Target, general stress protein 26 from an unclassified Gillisia (possibly a single domain): MEETAYLENAWVELEKGISEHGHPFRFCTLATLINRNEIKQRTLVLRRITEDRTLIFYTDFRSDKVTQVFNNAGGSLLFYHQDKSLQLSLQGKVSIHTKDALYKENLERIDKKAASDYNTVLPPGTTLKKPIYIERDSRINFCILEFRITSIDYLQLHKDSDHTRLIFNRTINTWQGDFVVP

Starting minibinder, 93 residues: HSRYEFDETVKLDNGSRVEAEFNENDLLEVEFFDKDGEVDYERTVDPRKSDDVLIDVLTGGYHIELKKKNGSPPKIRLKIYDIDGKLVFDSDN

Predicted starting complex, target first:
């Protein structure tokens, strides 16, 4: 019962990352596997939370993170709210959408300036010769990165009391939360 | 009395599995299970509210495509490609 209140706060704070200007949960770190032994991380912008409580991010289909997700769906997201000393560490599964209904719905919401980040002729990370110029065409390489959460590690630090930590694990129909030693 | 009929279970070479079937409300349920039985991807779509491409997703080493085909009611085609782009399943074959 008390566990449910913390889970609801996690959803509320994530939703604020989308709706409130300046909220720290707008940005997070995604960790993905290159292979069995290497992990890469990058900052992503939280764009939406679906009705099914999946997290939506925009990326370039040609980026290294898309290839890594295609090879291994496992991923981890880290959100940190400095002013609240609240950390959400998520385990989950990542999928990439390019042409389906989810893709089209989100493409319609992207404005023209944001779309230009995805229409370069060469992929992100390509070495450029100087002088630098970037060719563009009408094709947009935008895709949707969807994160399906399997667990939430909720940690809140308190200045004058014991810290609060819970682990939430996804079950068939809901979430099971347990208080743990911080 | 089915307006949409589709029920496929596809076992893949790496031990993973795709399940795609209509539920009692005529919504298409799609799930991808990894080799350990954990769900990597799941989605329920309403083919009445979507364009021809219902699902086009890359996850767990596979590219999964579900499309509506011409017909009354529309028919569903499932295609699965491996990481090298090789077609490994086609519900029309």
């Amino acid at each position: 019962m008390e566990e449910t209140a913390y889970l609801e706060n996690a959803w509320v704070e994530l939703e604020k990352g989308i709706s409130e200007h300046g909220h720290p949960f707008r940005f997070c770190t995604l960790a993905t596997l290159i292979n069995r032994n290497e992990i890469k991380q990058r900052t992503l912008v939280l764009r939406r939370i679906t009705e099914d409580r999946t997290l939506i991010f925009y990326t370039d289909f040609r980026s290294d993170k898309v290839t890594q997700v295609f090879n291994n769906a496992g991923g981890s997201l880290l959100f940190y709210h400095q002013d609240k000393s609240l950390q959400l560490s998520l385990q989950g599964k990542v999928s990439i959408h390019t042409k389906d209904a989810l893709y089209k719905e989100n493409l319609e919401r992207i404005d023209k300036k944001a779309a230009s980040d995805y229409n370069t002729v060469l992929p992100p990370g390509t070495t450029l010769k100087k002088p630098i110029y970037i060719e563009r065409d009408s094709r947009i390489n935008f895709c949707i990165l969807e994160f399906r959460i399997t667990s939430i590690d909720y940690l809140q630090l308190h200045k004058d009391s014991d810290h609060t930590r819970l682990i939430f694990n996804r079950t068939i129909n809901t979430w099971q939360g347990d208080f743990v030693v911080p | 009395h089915s307006r949409y009929e589709f029920d496929e279970t596809v076992k893949l070479d790496n031990g993973s599995r795709v399940e795609a079937e209509f539920n009692e409300n005529d919504l298409l349920e799609v799930e991808f299970f990894d080799k350990d039985g954990e769900v990597d991807y799941e989605r329920t779509v309403d083919p009445r509210k979507s364009d021809d491409v219902l699902i086009d997703v890359l996850t767990g080493g596979y590219h999964i495509e579900l499309k509506k085909k011409n017909g009354s009611p529309p028919k569903i085609r499932l295609k699965i490609y491996d990481i090298d782009g090789k077609l490994v399943f086609d519900s029309d074959n």

The site centers on the target's K93–T98 strand and the loop after it, with F61, F70, E146 and R148 nearby. All structures and outcomes are computed, and none is experimentally confirmed. Each round builds on the best design so far, called the reference, and every replacement is in the binder.

Round 1 tries I55H/D56H in the binder's fifth strand. I55 grazes target D100, while D56 rests against target K99 and D100 and hydrogen-bonds to the latter through backbone. Is the variant predicted to bind more tightly than the reference?

Prediction: No, far less tightly. No reliable pose emerges, so neither histidine can be singled out.

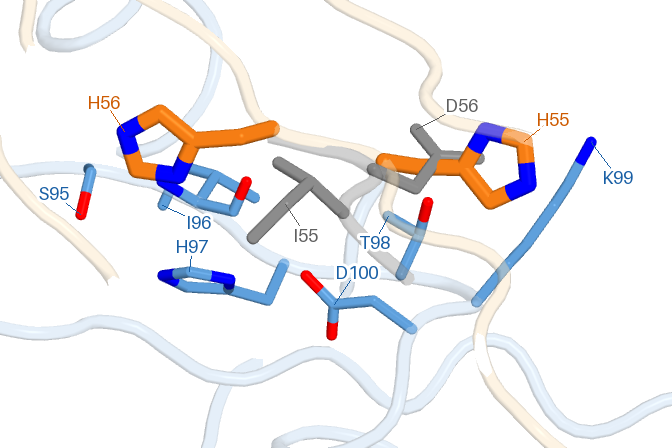
I55H/D56H overlaid on the reference pose near target S95–D100, with old side chains gray, new ones orange and target residues blue. Dashes in these pictures mark polar contacts in a single prediction; the text goes by what most predictions agree on, which may be fewer bonds.

Round 2 tries D34K/E42Y. Loop residue D34 forms a salt bridge with target K93, and fourth-strand E42 forms one with target R148. Is the binder expected to become less sticky?

Prediction: Yes, less sticky. Y42 lies against target R148 and I172, and K34 puts a positive charge beside target K93. Repulsion and the lost charge pairs may both contribute.

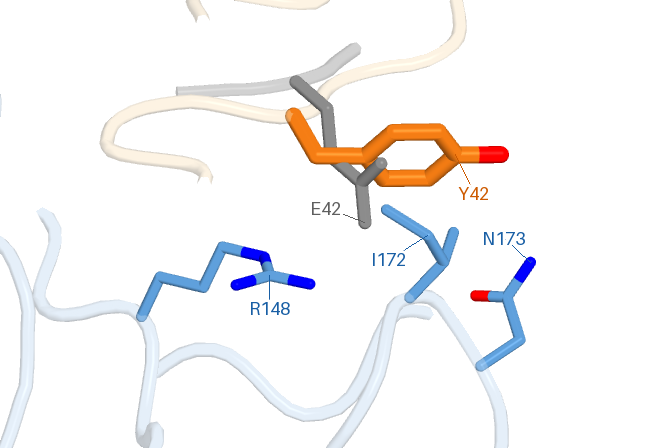
E42Y with target R148, I172 and N173.

Round 3 tries D40L/L54F. Fourth-strand D40 touches target A73 and forms a salt bridge with target K93; fifth-strand L54 brushes target D100 and A101. Could this cost the binder some predicted grip?

Prediction: No, the grip tightens, and this becomes the reference. L40 leans on target K93, whose hydrocarbon stem plausibly suits leucine, while F54 stays peripheral. Binder D34 loses its salt bridge, but binder V53 gains a backbone hydrogen bond with target A101, and binder E65 pairs with target K99.

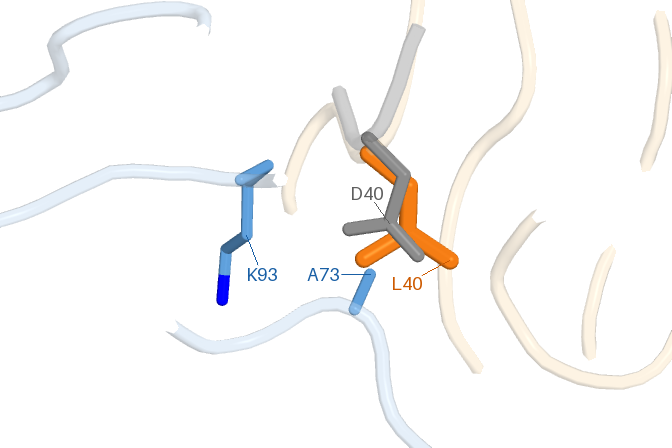
D40L with target A73 and K93.

Round 4 tries R43H/G60M. Fourth-strand R43 forms a salt bridge with target E146, and loop residue G60 shares a backbone hydrogen bond with target F70. What should we expect for binding strength?

Prediction: It weakens greatly. H43 only skims target D52, and M60 skims target F70. Both original bonds vanish, though contacts appear elsewhere. The loop may need a backbone shape that glycine adopts most easily.

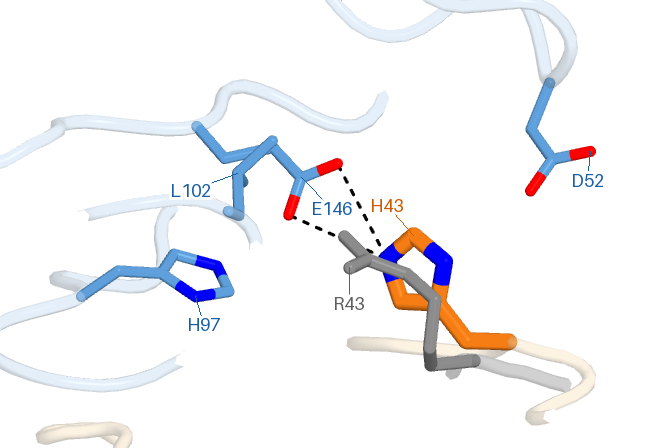
R43H with target D52, H97, L102 and E146.

Round 5 tries E38M/I55T. Loop residue E38 has no lasting target contact, and I55 grazes target D100. Is this a predicted improvement on the reference?

Prediction: No, a large step backward. The binder docks differently, and neither new residue keeps a contact. Both variants altering I55 fare badly, so it may support the binder's own strand.

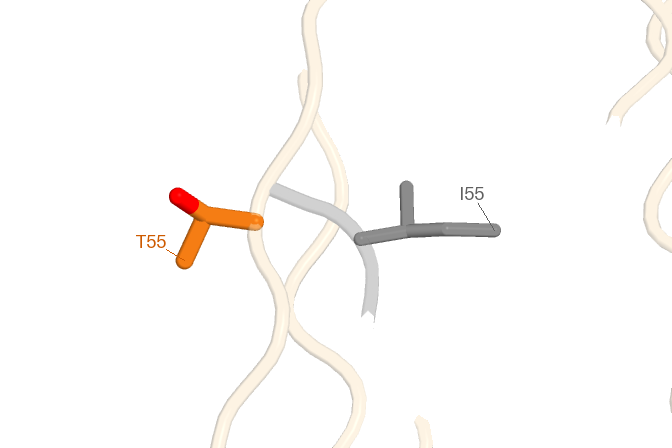
I55T with the old binder overlaid on the new pose and no target residue close enough to draw.

Round 6 tries E42Q/Y62E. E42 pairs with target R148, and sixth-strand Y62 lightly touches target F70. Does the modelled binder stick better?

Prediction: No, binding worsens. Q42 hydrogen-bonds to target R148 without the charge attraction, and E62 remains marginal. The lost salt bridge or the lost aromatic ring could be responsible.

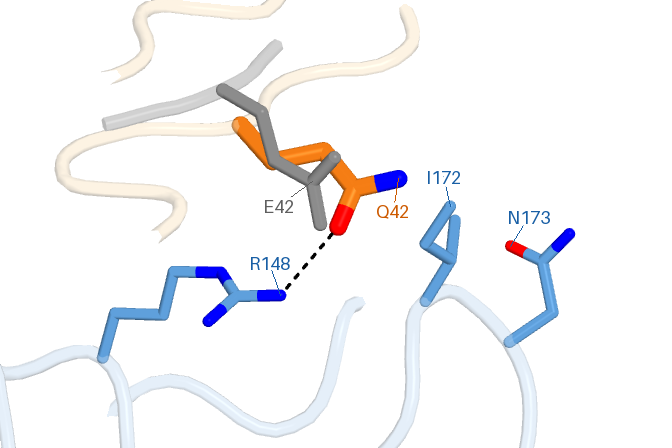
E42Q with target R148, I172 and N173.

Round 7 tries V39R/F54I. Loop residue V39 rests on target R148, and F54 brushes target D100 and A101. Is tighter binding predicted?

Prediction: No, about as tight, and the reference stays. R39 still lies against target R148 despite their like charges, and I54 remains peripheral. Binder V53 gains contact with target K99 as binder E65 loses its salt bridge there. Both edited positions seem tolerant, unless their effects cancel.

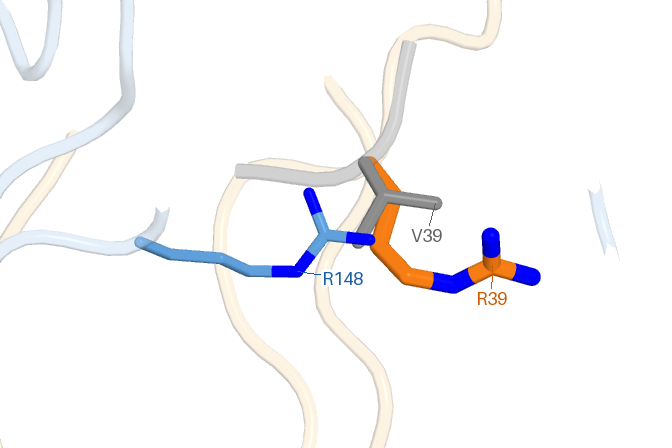
V39R with target R148.

Round 8 tries L58I/H63F. Fifth-strand L58 nestles against target F61 and F70 and pairs its backbone with target I96; sixth-strand H63 just reaches target F70. Should we expect a less sticky binder?

Prediction: Yes, much less sticky. I58 keeps those contacts and adds packing against target I96, while F63 settles against target F70. The contacts do not explain the drop.

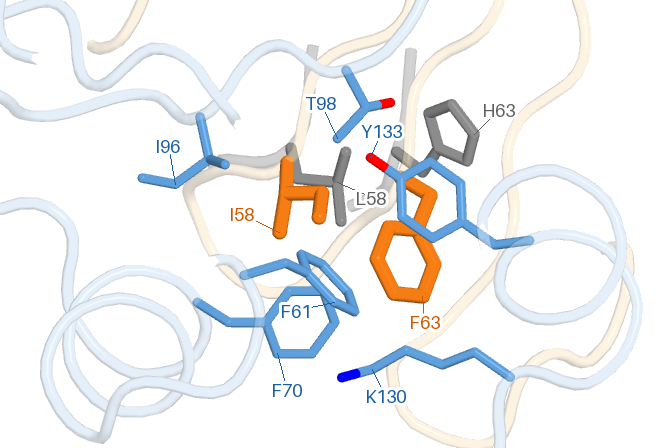
L58I/H63F with target F61, F70, I96, T98, K130 and Y133.

Round 9 tries L58E/I83L. L58 sits against target F61 and F70, and loop residue I83 against target F70 and N71. Could the predicted grip suffer?

Prediction: Yes, it loosens sharply, with no dependable pose. Burying a charge against two phenylalanines is a likely cost, though I83L may contribute.

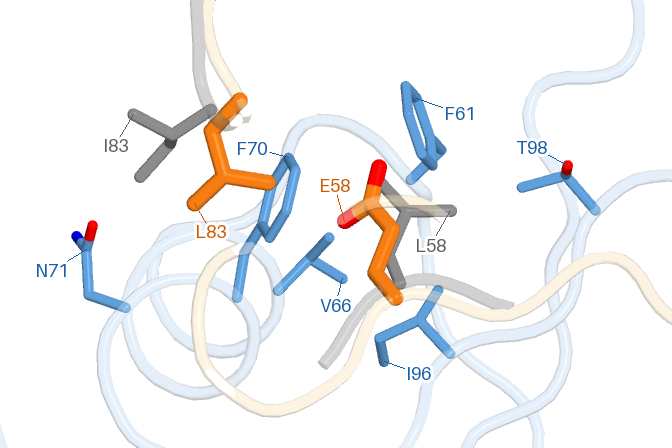
L58E/I83L overlaid on the reference pose near target F61, F70, N71 and I96.

Round 10 tries E38V/D82L. E38 makes no stable target contact, and loop residue D82 grazes target F70. What is the expected effect on binding?

Prediction: It weakens. V38 only brushes target K93, and L82 holds no contact. These loops may prefer polar side chains, but the contacts offer little explanation.

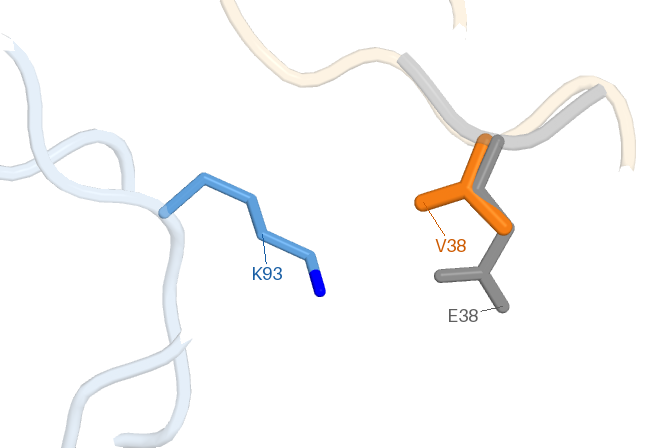
E38V with target K93.

Round 11 tries R43Q/H63F. R43 pairs with target E146, and H63 just reaches target F70. Is the variant predicted to improve on the reference?

Prediction: No, it falls far behind, without a trustworthy pose. H63F now appears in two large declines, which makes it suspect, though it is never tested alone.

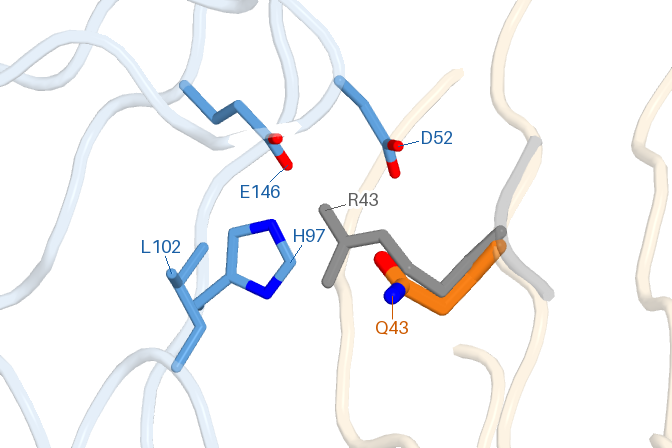
R43Q with target D52, H97, L102 and E146.

Round 12 tries E42N/I83V. E42 pairs with target R148, and I83 touches target F70 and N71. Does predicted binding improve?

Prediction: No, it stays roughly level, and the reference stands. N42 hydrogen-bonds to target R148, V83 retains only target F70, and binder E65 loses its salt bridge with target K99. The charge at 42 thus seems dispensable here, which leaves Y62E under more suspicion for round 6.

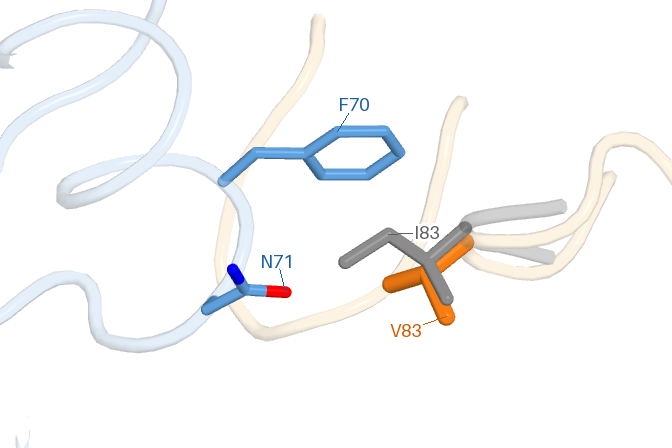
I83V with target F70 and N71.

Round 13 tries L40M/L58W. L40 leans on target K93, and L58 on target F61 and F70. Is the variant expected to bind more tightly?

Prediction: Yes, more tightly, and it becomes the reference. M40 shifts to target A73. W58 keeps the aromatic contacts and backbone pairing, extends across target I96 and T98, and hydrogen-bonds to the latter. A large ring with a hydrogen-bond donor plausibly suits this greasy patch and its polar rim. Binder D56 gains a backbone bond with target T98, while salt bridges to target K99 and K104 disappear.

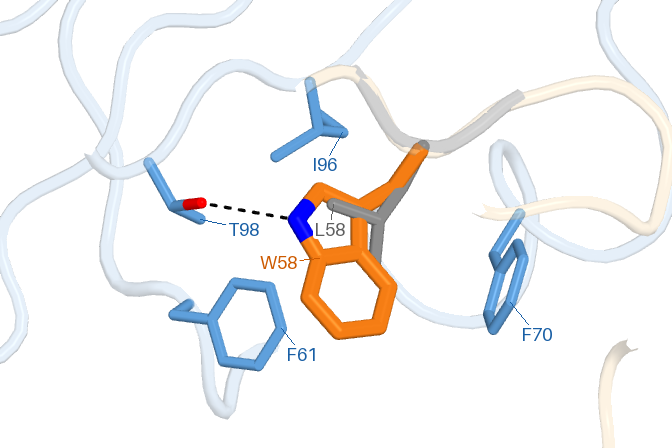
L58W with target F61, F70, I96 and T98.

Round 14 tries M40L/R43S. M40 touches target A73, and R43 pairs with target E146. Does the modelled binder become less sticky?

Prediction: No, stickier, giving a new reference. L40 returns to target K93, and S43 has no persistent contact. Either replacement could account for the gain. The salt bridge to target E146 appears unnecessary, so its loss alone probably does not explain rounds 4 and 11.

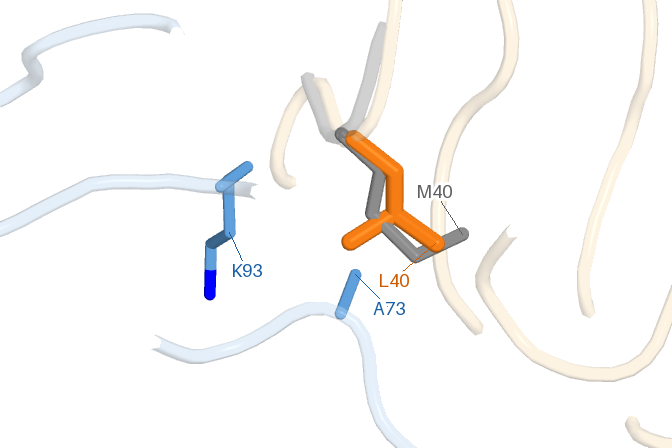
M40L with target A73 and K93.

Round 15 tries V39I/E65M. V39 rests on target R148, and sixth-strand E65 now only grazes target K99. Could this cost some predicted grip?

Prediction: Yes, the grip loosens. Both new residues touch the same partners as before, so the cause is unclear, although M65 removes a negative charge near a lysine.

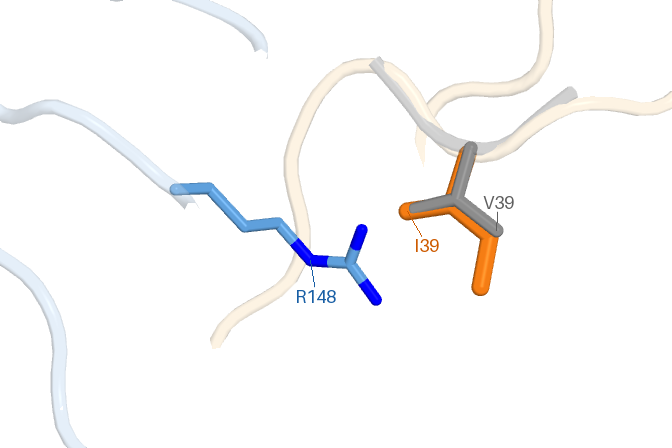
V39I with target R148.

The best design comes from round 14 and carries D40L/R43S/L54F/L58W. It has a confidently modelled interface and is predicted to bind far better than the start.

Final sequence: HSRYEFDETVKLDNGSRVEAEFNENDLLEVEFFDKDGEVLYESTVDPRKSDDVFIDVWTGGYHIELKKKNGSPPKIRLKIYDIDGKLVFDSDN

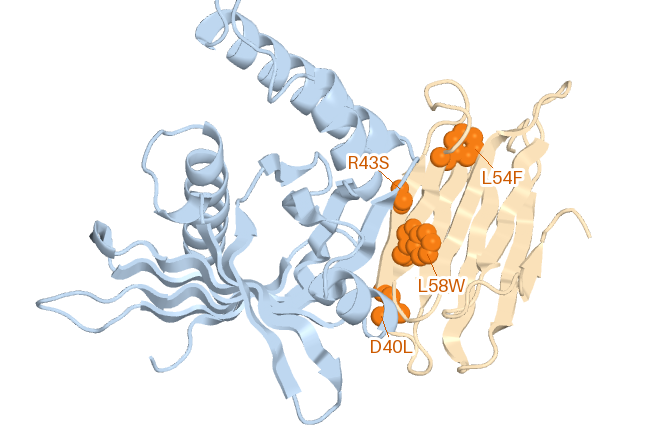
The final complex, with the target pale blue, the binder pale orange and side chains that differ from the start as orange spheres.

For this target, the predictions favor a binder strand that pairs with the target's backbone, through binder 58 to target I96 and binder 56 to target T98. Tryptophan at binder 58 covers target F61, F70 and I96 and hydrogen-bonds to target T98. Binder V57 and Y41 lie against target H97, T59 hydrogen-bonds to the backbone of target V94, and V53 to that of target A101. Binder glycines 60 and 61 bond with target F70, while a branched hydrophobic residue at 83 packs against it.

At the edges, the predictions favor leucine at binder 40 against target K93, and glutamate or perhaps asparagine at 42 facing target R148. Serine suffices at 43. They argue against a charge at 58, lysine at 34, phenylalanine at 63, and disturbing I55 or G60, though all of these replacements were tested with a partner.